# Reading an antibody interface on a HicA family protein

The surface this binder covers runs from the end of a helix, through a loop, and across to a short stretch of strand and the turn beyond it. It mixes lysines, hydrophobic side chains and exposed backbone. The target comes from a HicA family toxin-antitoxin system, and the binder is an antibody Fv with a heavy and a light chain. Nothing here is measured in a laboratory: all structures and binding effects are computed predictions.

Target sequence: MPMTPKEMVRLLKKNGFIYIKSNNGSHQKYHHPGRNITLSVPMHAKELKKGIERQLLKEAGLKPSQNGGKS

Starting design: VH: QVQLVQSGAEMKKPGSSVKVSCKASGGTSISTSIDWVRQAPGQGLEWMGGIDPESGTTKYAEKFQGRLTITADRATNTAYMELSSLRFEDTAIYYCARGYIVRDVFALIAYWGQGTLVTVSS VL: DIVMTQSPLSLPVTPGEPASISCRSNQSLVDDDGDNRLNWYLQRPGQSPQVLIYFVYNRAPGVPDRFSGSGSGTDFTLKISRVEAEDVGVYYCMQALEQPLTFGPGTKVDIK

Residues are numbered sequentially along each chain, not by an antibody convention. At the start, heavy Tyr100, heavy Val102, light Tyr54 and light Phe55 gather around target Ile18, while light Asp33 and Asp35 form salt bridges with target Lys13. Each step applies substitutions to the baseline, the best design up to that point.

## 1. What do heavy I30H, light D35I and light R59Q do?

Result: The prediction is neutral, and the baseline stays. Heavy His30 touches target Ile20 and His31, as isoleucine does, but loses Thr38. Light position 35 trades its salt bridge to target Lys13 for contact with Lys14, and light Gln59 only grazes the target. Light Tyr54 gains a hydrogen bond to target His32 but leaves Ile18, and heavy Arg103 leaves target Tyr19. Gains and losses may cancel.

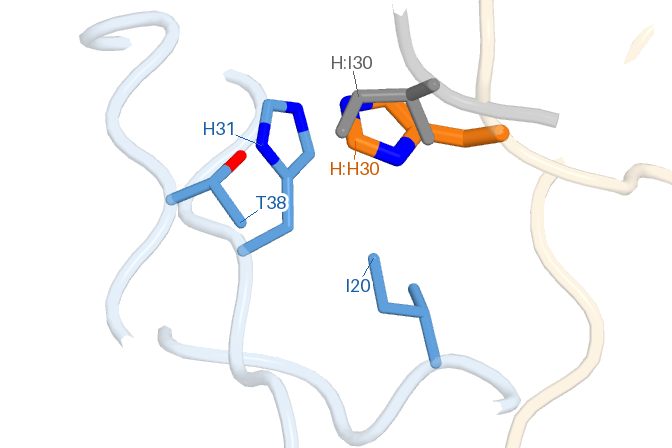
Heavy I30H near target Ile20, His31 and Thr38, with the old side chain gray, the new one orange and target residues blue. In every panel, a dashed line is a polar contact in that particular model; some don't hold up in repeat predictions, and the text doesn't count them.

## 2. How does the design fare with heavy R103Q, light Y54S and light N58Y?

Result: It ranks far worse, with no dependable binding geometry. Light Tyr54, a framework residue, normally hydrogen-bonds to the backbone of target Gly16 and rests against Gly16, Ile18 and Pro33. Serine keeps a hydroxyl but lacks the ring's reach. That is a plausible cause, although the other two substitutions may contribute.

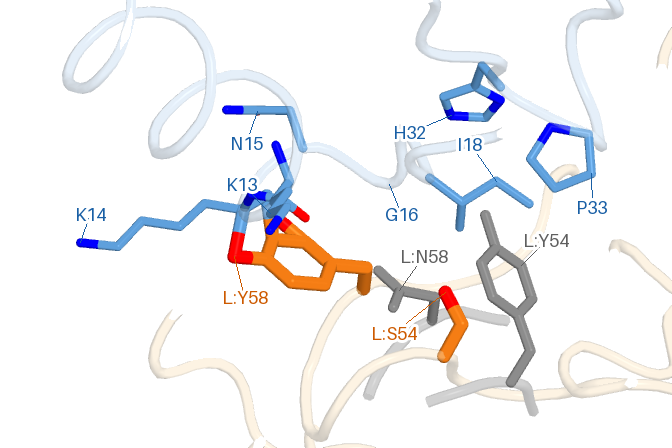
Light N58Y and Y54S near target Lys13, Gly16, Ile18 and Pro33.

## 3. What follows from light D33P and D35S?

Result: The pair is predicted to weaken binding greatly, and the model cannot place the antibody reliably. Both aspartates pair with target Lys13 in the baseline, and neither replacement is charged. Step 1 tolerates losing light Asp35, so suspicion falls on losing Asp33, losing both charges, or the backbone constraint of proline.

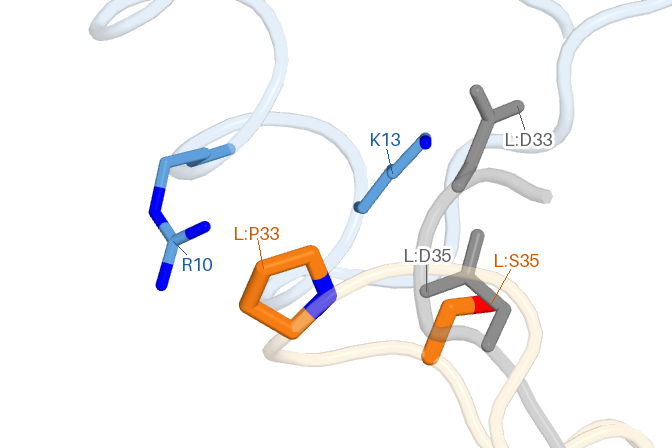
Light D35S and D33P near target Arg10 and Lys13.

## 4. Where do heavy Y100M and V102I leave the design?

Result: It comes out far behind in the prediction, and its docking is uncertain. Heavy Tyr100 lies against target Ile18, His31 and Pro33 and hydrogen-bonds to His31. Methionine offers neither the flat ring nor the hydroxyl. The extra carbon at heavy position 102 could also crowd target Ile18.

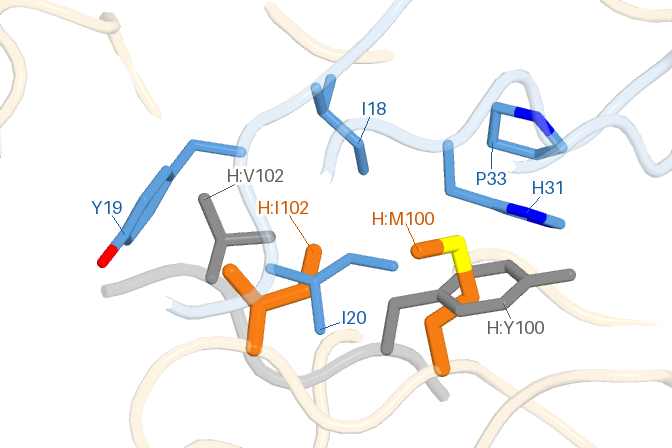
Heavy Y100M and V102I near target Ile18, His31 and Pro33.

## 5. What is the effect of heavy I30H with R103D?

Result: This design ranks worse and has no trustworthy placement. Heavy Arg103 sits near the like charge of target Lys13, so an aspartate might seem attractive. However, the arginine also contacts target Tyr19, which a short acid may not manage. With heavy position 30 changing too, the cause stays open.

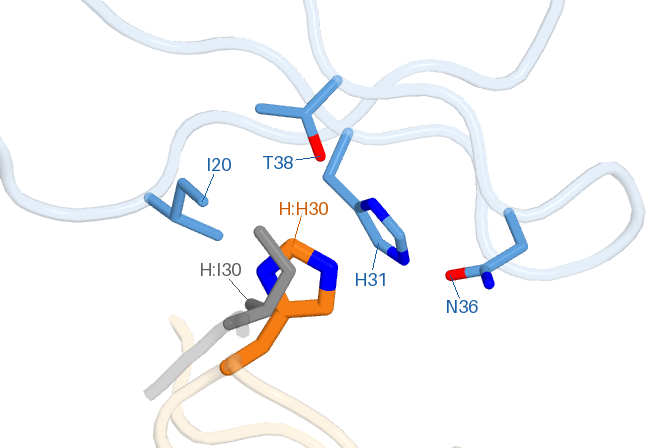
Heavy I30H near target Ile20, His31 and Thr38.

## 6. Do heavy I30L and I109L make a difference?

Result: By the model, the design is much less likely to bind, and no clear complex emerges. Heavy Ile30 contacts target Ile20, His31 and Thr38, whereas heavy Ile109 just brushes target Ile18 and Pro33. Leucine is similarly hydrophobic but branches differently. The contacts do not explain so large a drop.

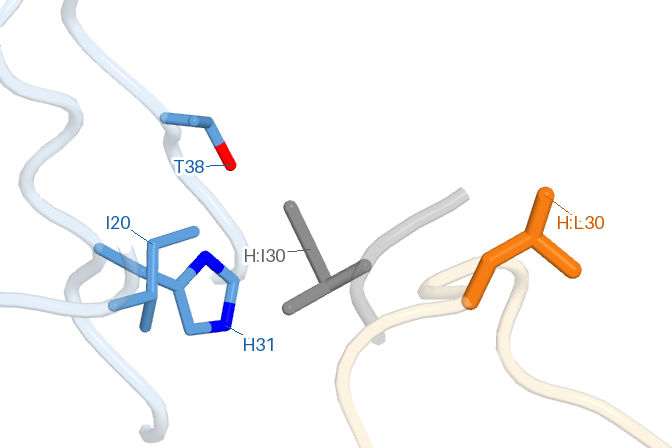
Heavy I30L, overlaid on the earlier complex, near target Ile20, His31 and Thr38.

## 7. What happens with heavy Y100R and R103N?

Result: The substitutions are predicted to be strongly deleterious, leaving the binding mode unresolved. A flexible, charged arginine is probably a poor stand-in for the heavy Tyr100 ring against target Ile18 and Pro33. Heavy Asn103 removes a like charge near target Lys13, but any benefit is hidden in the combination.

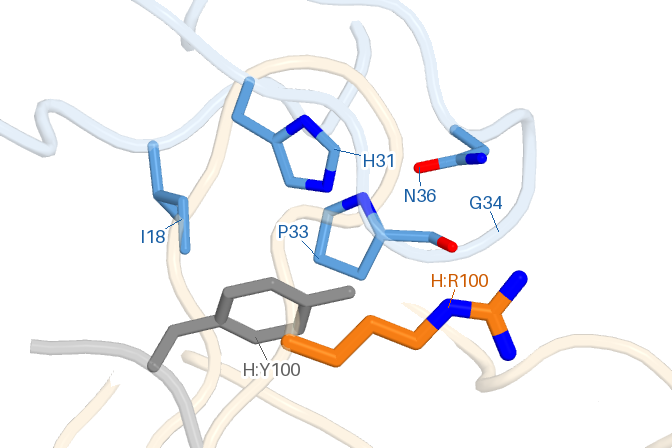
Heavy Y100R, overlaid on the earlier complex, near target Ile18, His31 and Pro33.

## 8. How do heavy E54D and light D35W compare with the baseline?

Result: They rank far worse, without a credible docked structure. Heavy Glu54 only skims target Lys21, and aspartate shortens its reach. Light Trp35 replaces a salt bridge to target Lys13 with a large ring. Since isoleucine is tolerated there in step 1, bulk is a likelier problem than lost charge alone.

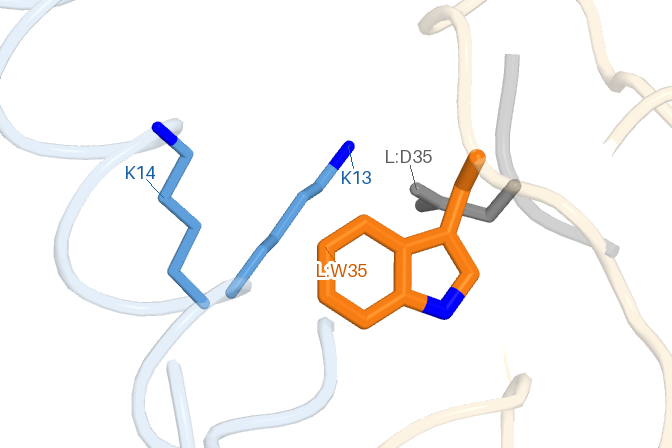
Light D35W near target Lys13 and Lys14.

## 9. What comes of heavy S29F, light N58H and light R59Q?

Result: The design comes out ahead in the prediction and becomes the baseline. Light Asn58 hardly reaches the target, but His58 hydrogen-bonds to the backbone of target Lys13 and lies against Lys14 and Gly16. A compact polar ring plausibly suits this helix end, where backbone groups are available. Heavy Arg103 also gains a backbone-to-backbone hydrogen bond with target Tyr19. Heavy Phe29 and light Gln59 make no lasting contact, though indirect effects remain possible.

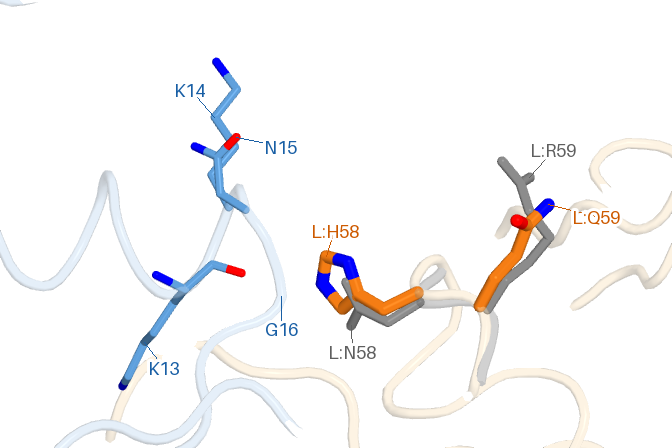
Light N58H and R59Q near target Lys13, Lys14, Asn15 and Gly16.

## 10. What do heavy I30F, V102M and R103Y change?

Result: Binding is predicted to weaken sharply, and the model settles on no convincing arrangement. In the baseline, heavy Ile30 meets target Ile20 and Thr38, heavy Val102 meets target Ile18, and heavy Arg103 meets target Tyr19. The replacements bring rings or extra length to sites already in contact, so crowding is a reasonable guess.

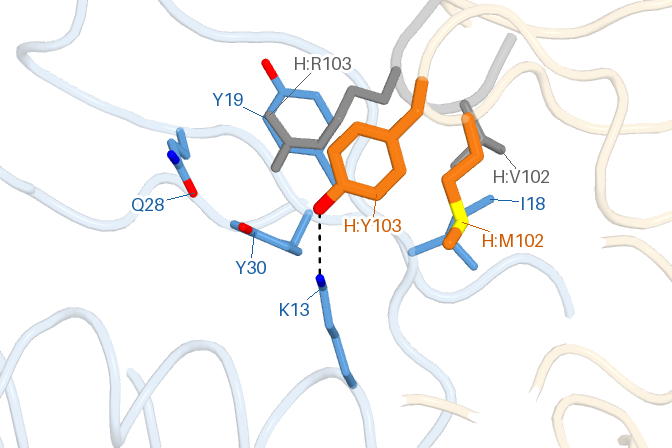
Heavy R103Y and V102M near target Lys13, Ile18 and Tyr19.

## 11. How do heavy I30H and light D35I fare on this baseline?

Result: The pair ranks better and is carried forward. Heavy His30 keeps contact with target Ile20 but not Thr38. Light Ile35 gives up the salt bridge to target Lys13 and leans on Lys14, whose hydrocarbon stem can suit a nonpolar partner. Light Tyr54 gains a hydrogen bond to target His32, and light His58 reaches target Asn15. Meanwhile, heavy Arg103 releases target Tyr19 and heavy Ile109 leaves target Ile18.

Both substitutions belong to the neutral set in step 1. This design differs from that one only by heavy Phe29 and light His58, so context appears to matter.

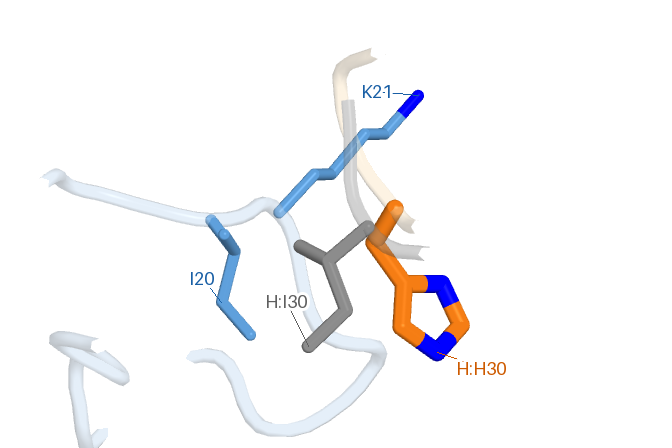
Heavy I30H near target Ile20 and Lys21, with the old binder overlaid on the new complex.

## 12. What is the outcome of heavy V102L and light Y54M?

Result: The design falls far behind in the prediction, with its position on the target in doubt. Light Tyr54 now hydrogen-bonds to target His32 and the Gly16 backbone while touching Pro33, and methionine cannot reproduce that combination. Heavy Leu102 also enlarges the residue facing target Ile18. Either change could be responsible.

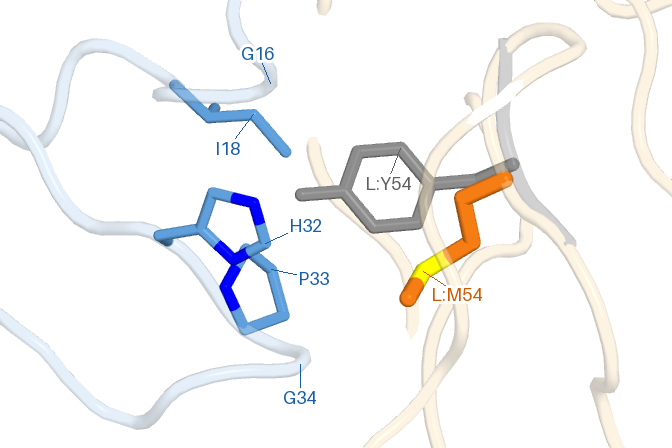
Light Y54M, overlaid on the earlier complex, near target Gly16, His32 and Pro33.

## 13. What happens with heavy Y100G and light Q59H?

Result: The model finds binding much less likely and offers no reliable complex. Glycine removes the heavy Tyr100 side chain, which spans target Ile18, Ile20, His31 and Pro33 and hydrogen-bonds to His31. Light Gln59 only brushes target His32 and Gly34, making the missing tyrosine the stronger suspect.

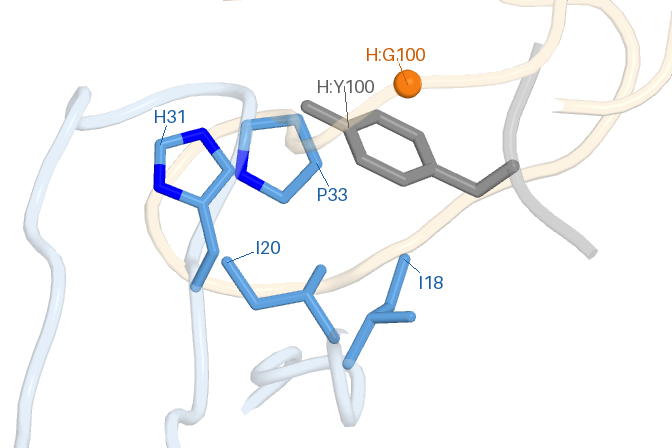
Heavy Y100G, overlaid on the earlier complex, near target Ile18, Ile20, His31 and Pro33.

## 14. What do heavy R103G and light N36D do?

Result: They are predicted to strengthen binding, and both join the baseline. Neither new residue contacts the target consistently, and heavy His30 loses its contact with target Ile20. Charge offers a possible explanation: glycine removes a positive group near target Lys13, and aspartate makes the binder more negative. Earlier replacements of heavy Arg103 all rank worse, but they come with other substitutions and while the arginine still touches target Tyr19.

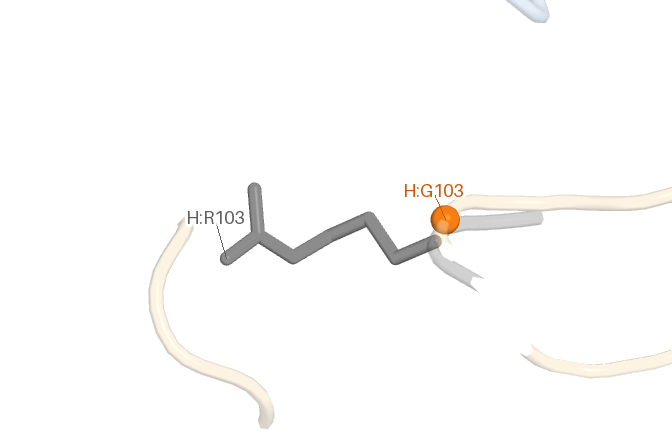
Heavy R103G, with no target residue close enough to be drawn.

## 15. Where do light I35D, H58N and A60F lead?

Result: The design ranks far worse, and the antibody shifts on the target. Light Asp35 regains its salt bridge to target Lys13, and light Phe60 touches target Pro33. Light Asn58, however, keeps only Gly16, losing the histidine's hydrogen bonds to the target Lys14 and Gly16 backbone. The bonds from heavy Ser31 to target Lys21 and from light Tyr54 to target His32 also disappear. New contacts elsewhere, including with target Ile18, apparently do not compensate.

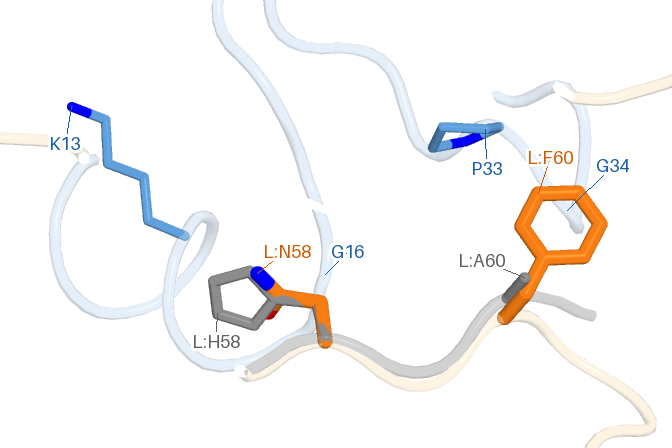
Light H58N and A60F near target Lys13, Gly16, Pro33 and Gly34, with the old binder overlaid on the new complex.

## 16. How does the design respond to light G34E, I35T and H58Y?

Result: The set is predicted to be highly deleterious. Light Gly34 skims target Lys14 and light Ile35 rests on it, but neither Glu34 nor Thr35 holds a contact. Light Tyr58 still covers the helix end and bonds to the target Lys14 backbone, yet loses the bond to Gly16. These losses may outweigh new contacts from heavy Ile109 to target Pro33 and light Phe55 to target Ile18.

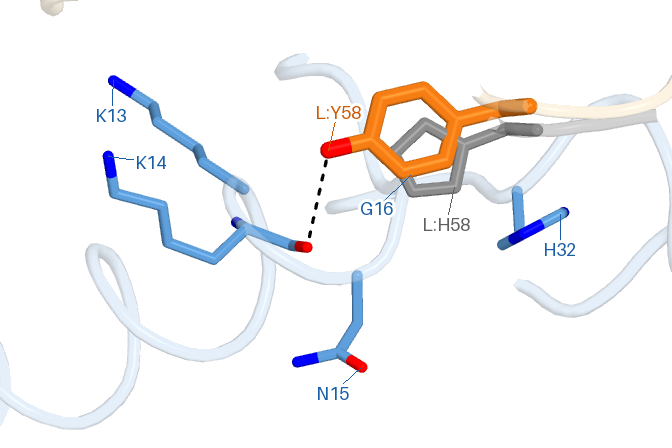
Light H58Y near target Lys14, Asn15 and Gly16.

## 17. What is the effect of heavy S31L, heavy I109L and light G34D?

Result: The design comes out well behind in the prediction. Heavy Ser31 touches target Ile20 and hydrogen-bonds to the Lys21 backbone, while leucine does neither. Heavy Leu109 makes no lasting contact, and heavy Val102 loses target Ile18. Salt bridges do form, from light Asp34 to target Lys14 and heavy Asp52 to target Lys21, but exposed charge pairs may be worth less than the close fit that is lost.

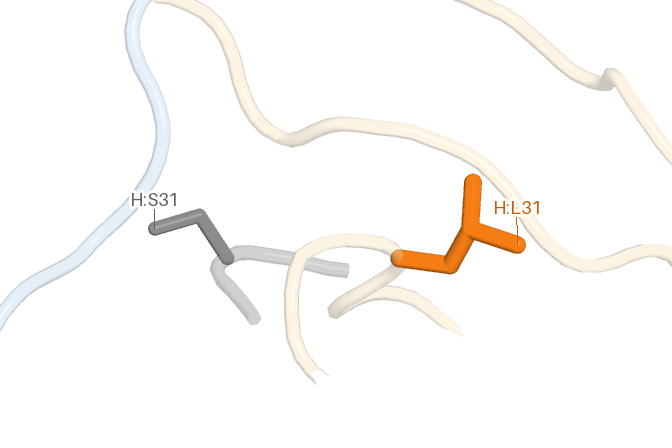
Heavy S31L, with the old binder overlaid on the new complex and no target residue close enough to be drawn.

## The best design

The design from step 14 is the best overall. It ranks far better than the start, and its predicted interface is confident. It carries heavy S29F, I30H and R103G, together with light D35I, N36D, N58H and R59Q.

Final design: VH: QVQLVQSGAEMKKPGSSVKVSCKASGGTFHSTSIDWVRQAPGQGLEWMGGIDPESGTTKYAEKFQGRLTITADRATNTAYMELSSLRFEDTAIYYCARGYIVGDVFALIAYWGQGTLVTVSS VL: DIVMTQSPLSLPVTPGEPASISCRSNQSLVDDDGIDRLNWYLQRPGQSPQVLIYFVYHQAPGVPDRFSGSGSGTDFTLKISRVEAEDVGVYYCMQALEQPLTFGPGTKVDIK

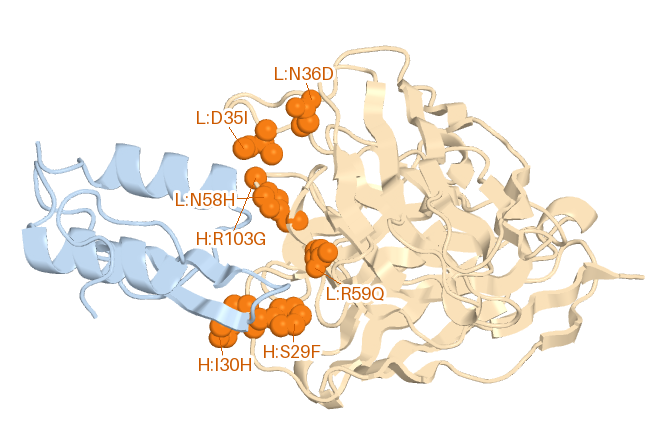
The whole final complex, with the target pale blue, the binder pale orange and side chains that differ from the start shown as orange spheres.

## What this target wants from a binder

Because every step combines substitutions, these preferences are inferences. At the center, the predictions favor rings that also hydrogen-bond: heavy Tyr100 against target Ile18, His31 and Pro33, and light Tyr54 against target Gly16, His32 and Pro33. Small hydrophobic residues complete the fit, with heavy Val102 on target Ile18 and light Pro61 on target Pro33 and Gly34.

At the helix end, they favor acidic light Asp33 for target Lys13, nonpolar light Ile35 for target Lys14, and light His58 for the backbone of target Lys14 and Gly16. At the other edge, small, polar heavy Ser31 suits the target Lys21 backbone. Glycine at heavy position 103, paired with light Asp36, is also favored, perhaps through charge.

The predictions discourage replacing either central tyrosine, enlarging heavy Val102, putting a bulky ring at light position 35, and gaining salt bridges at the expense of close packing and hydrogen bonds to the target's backbone.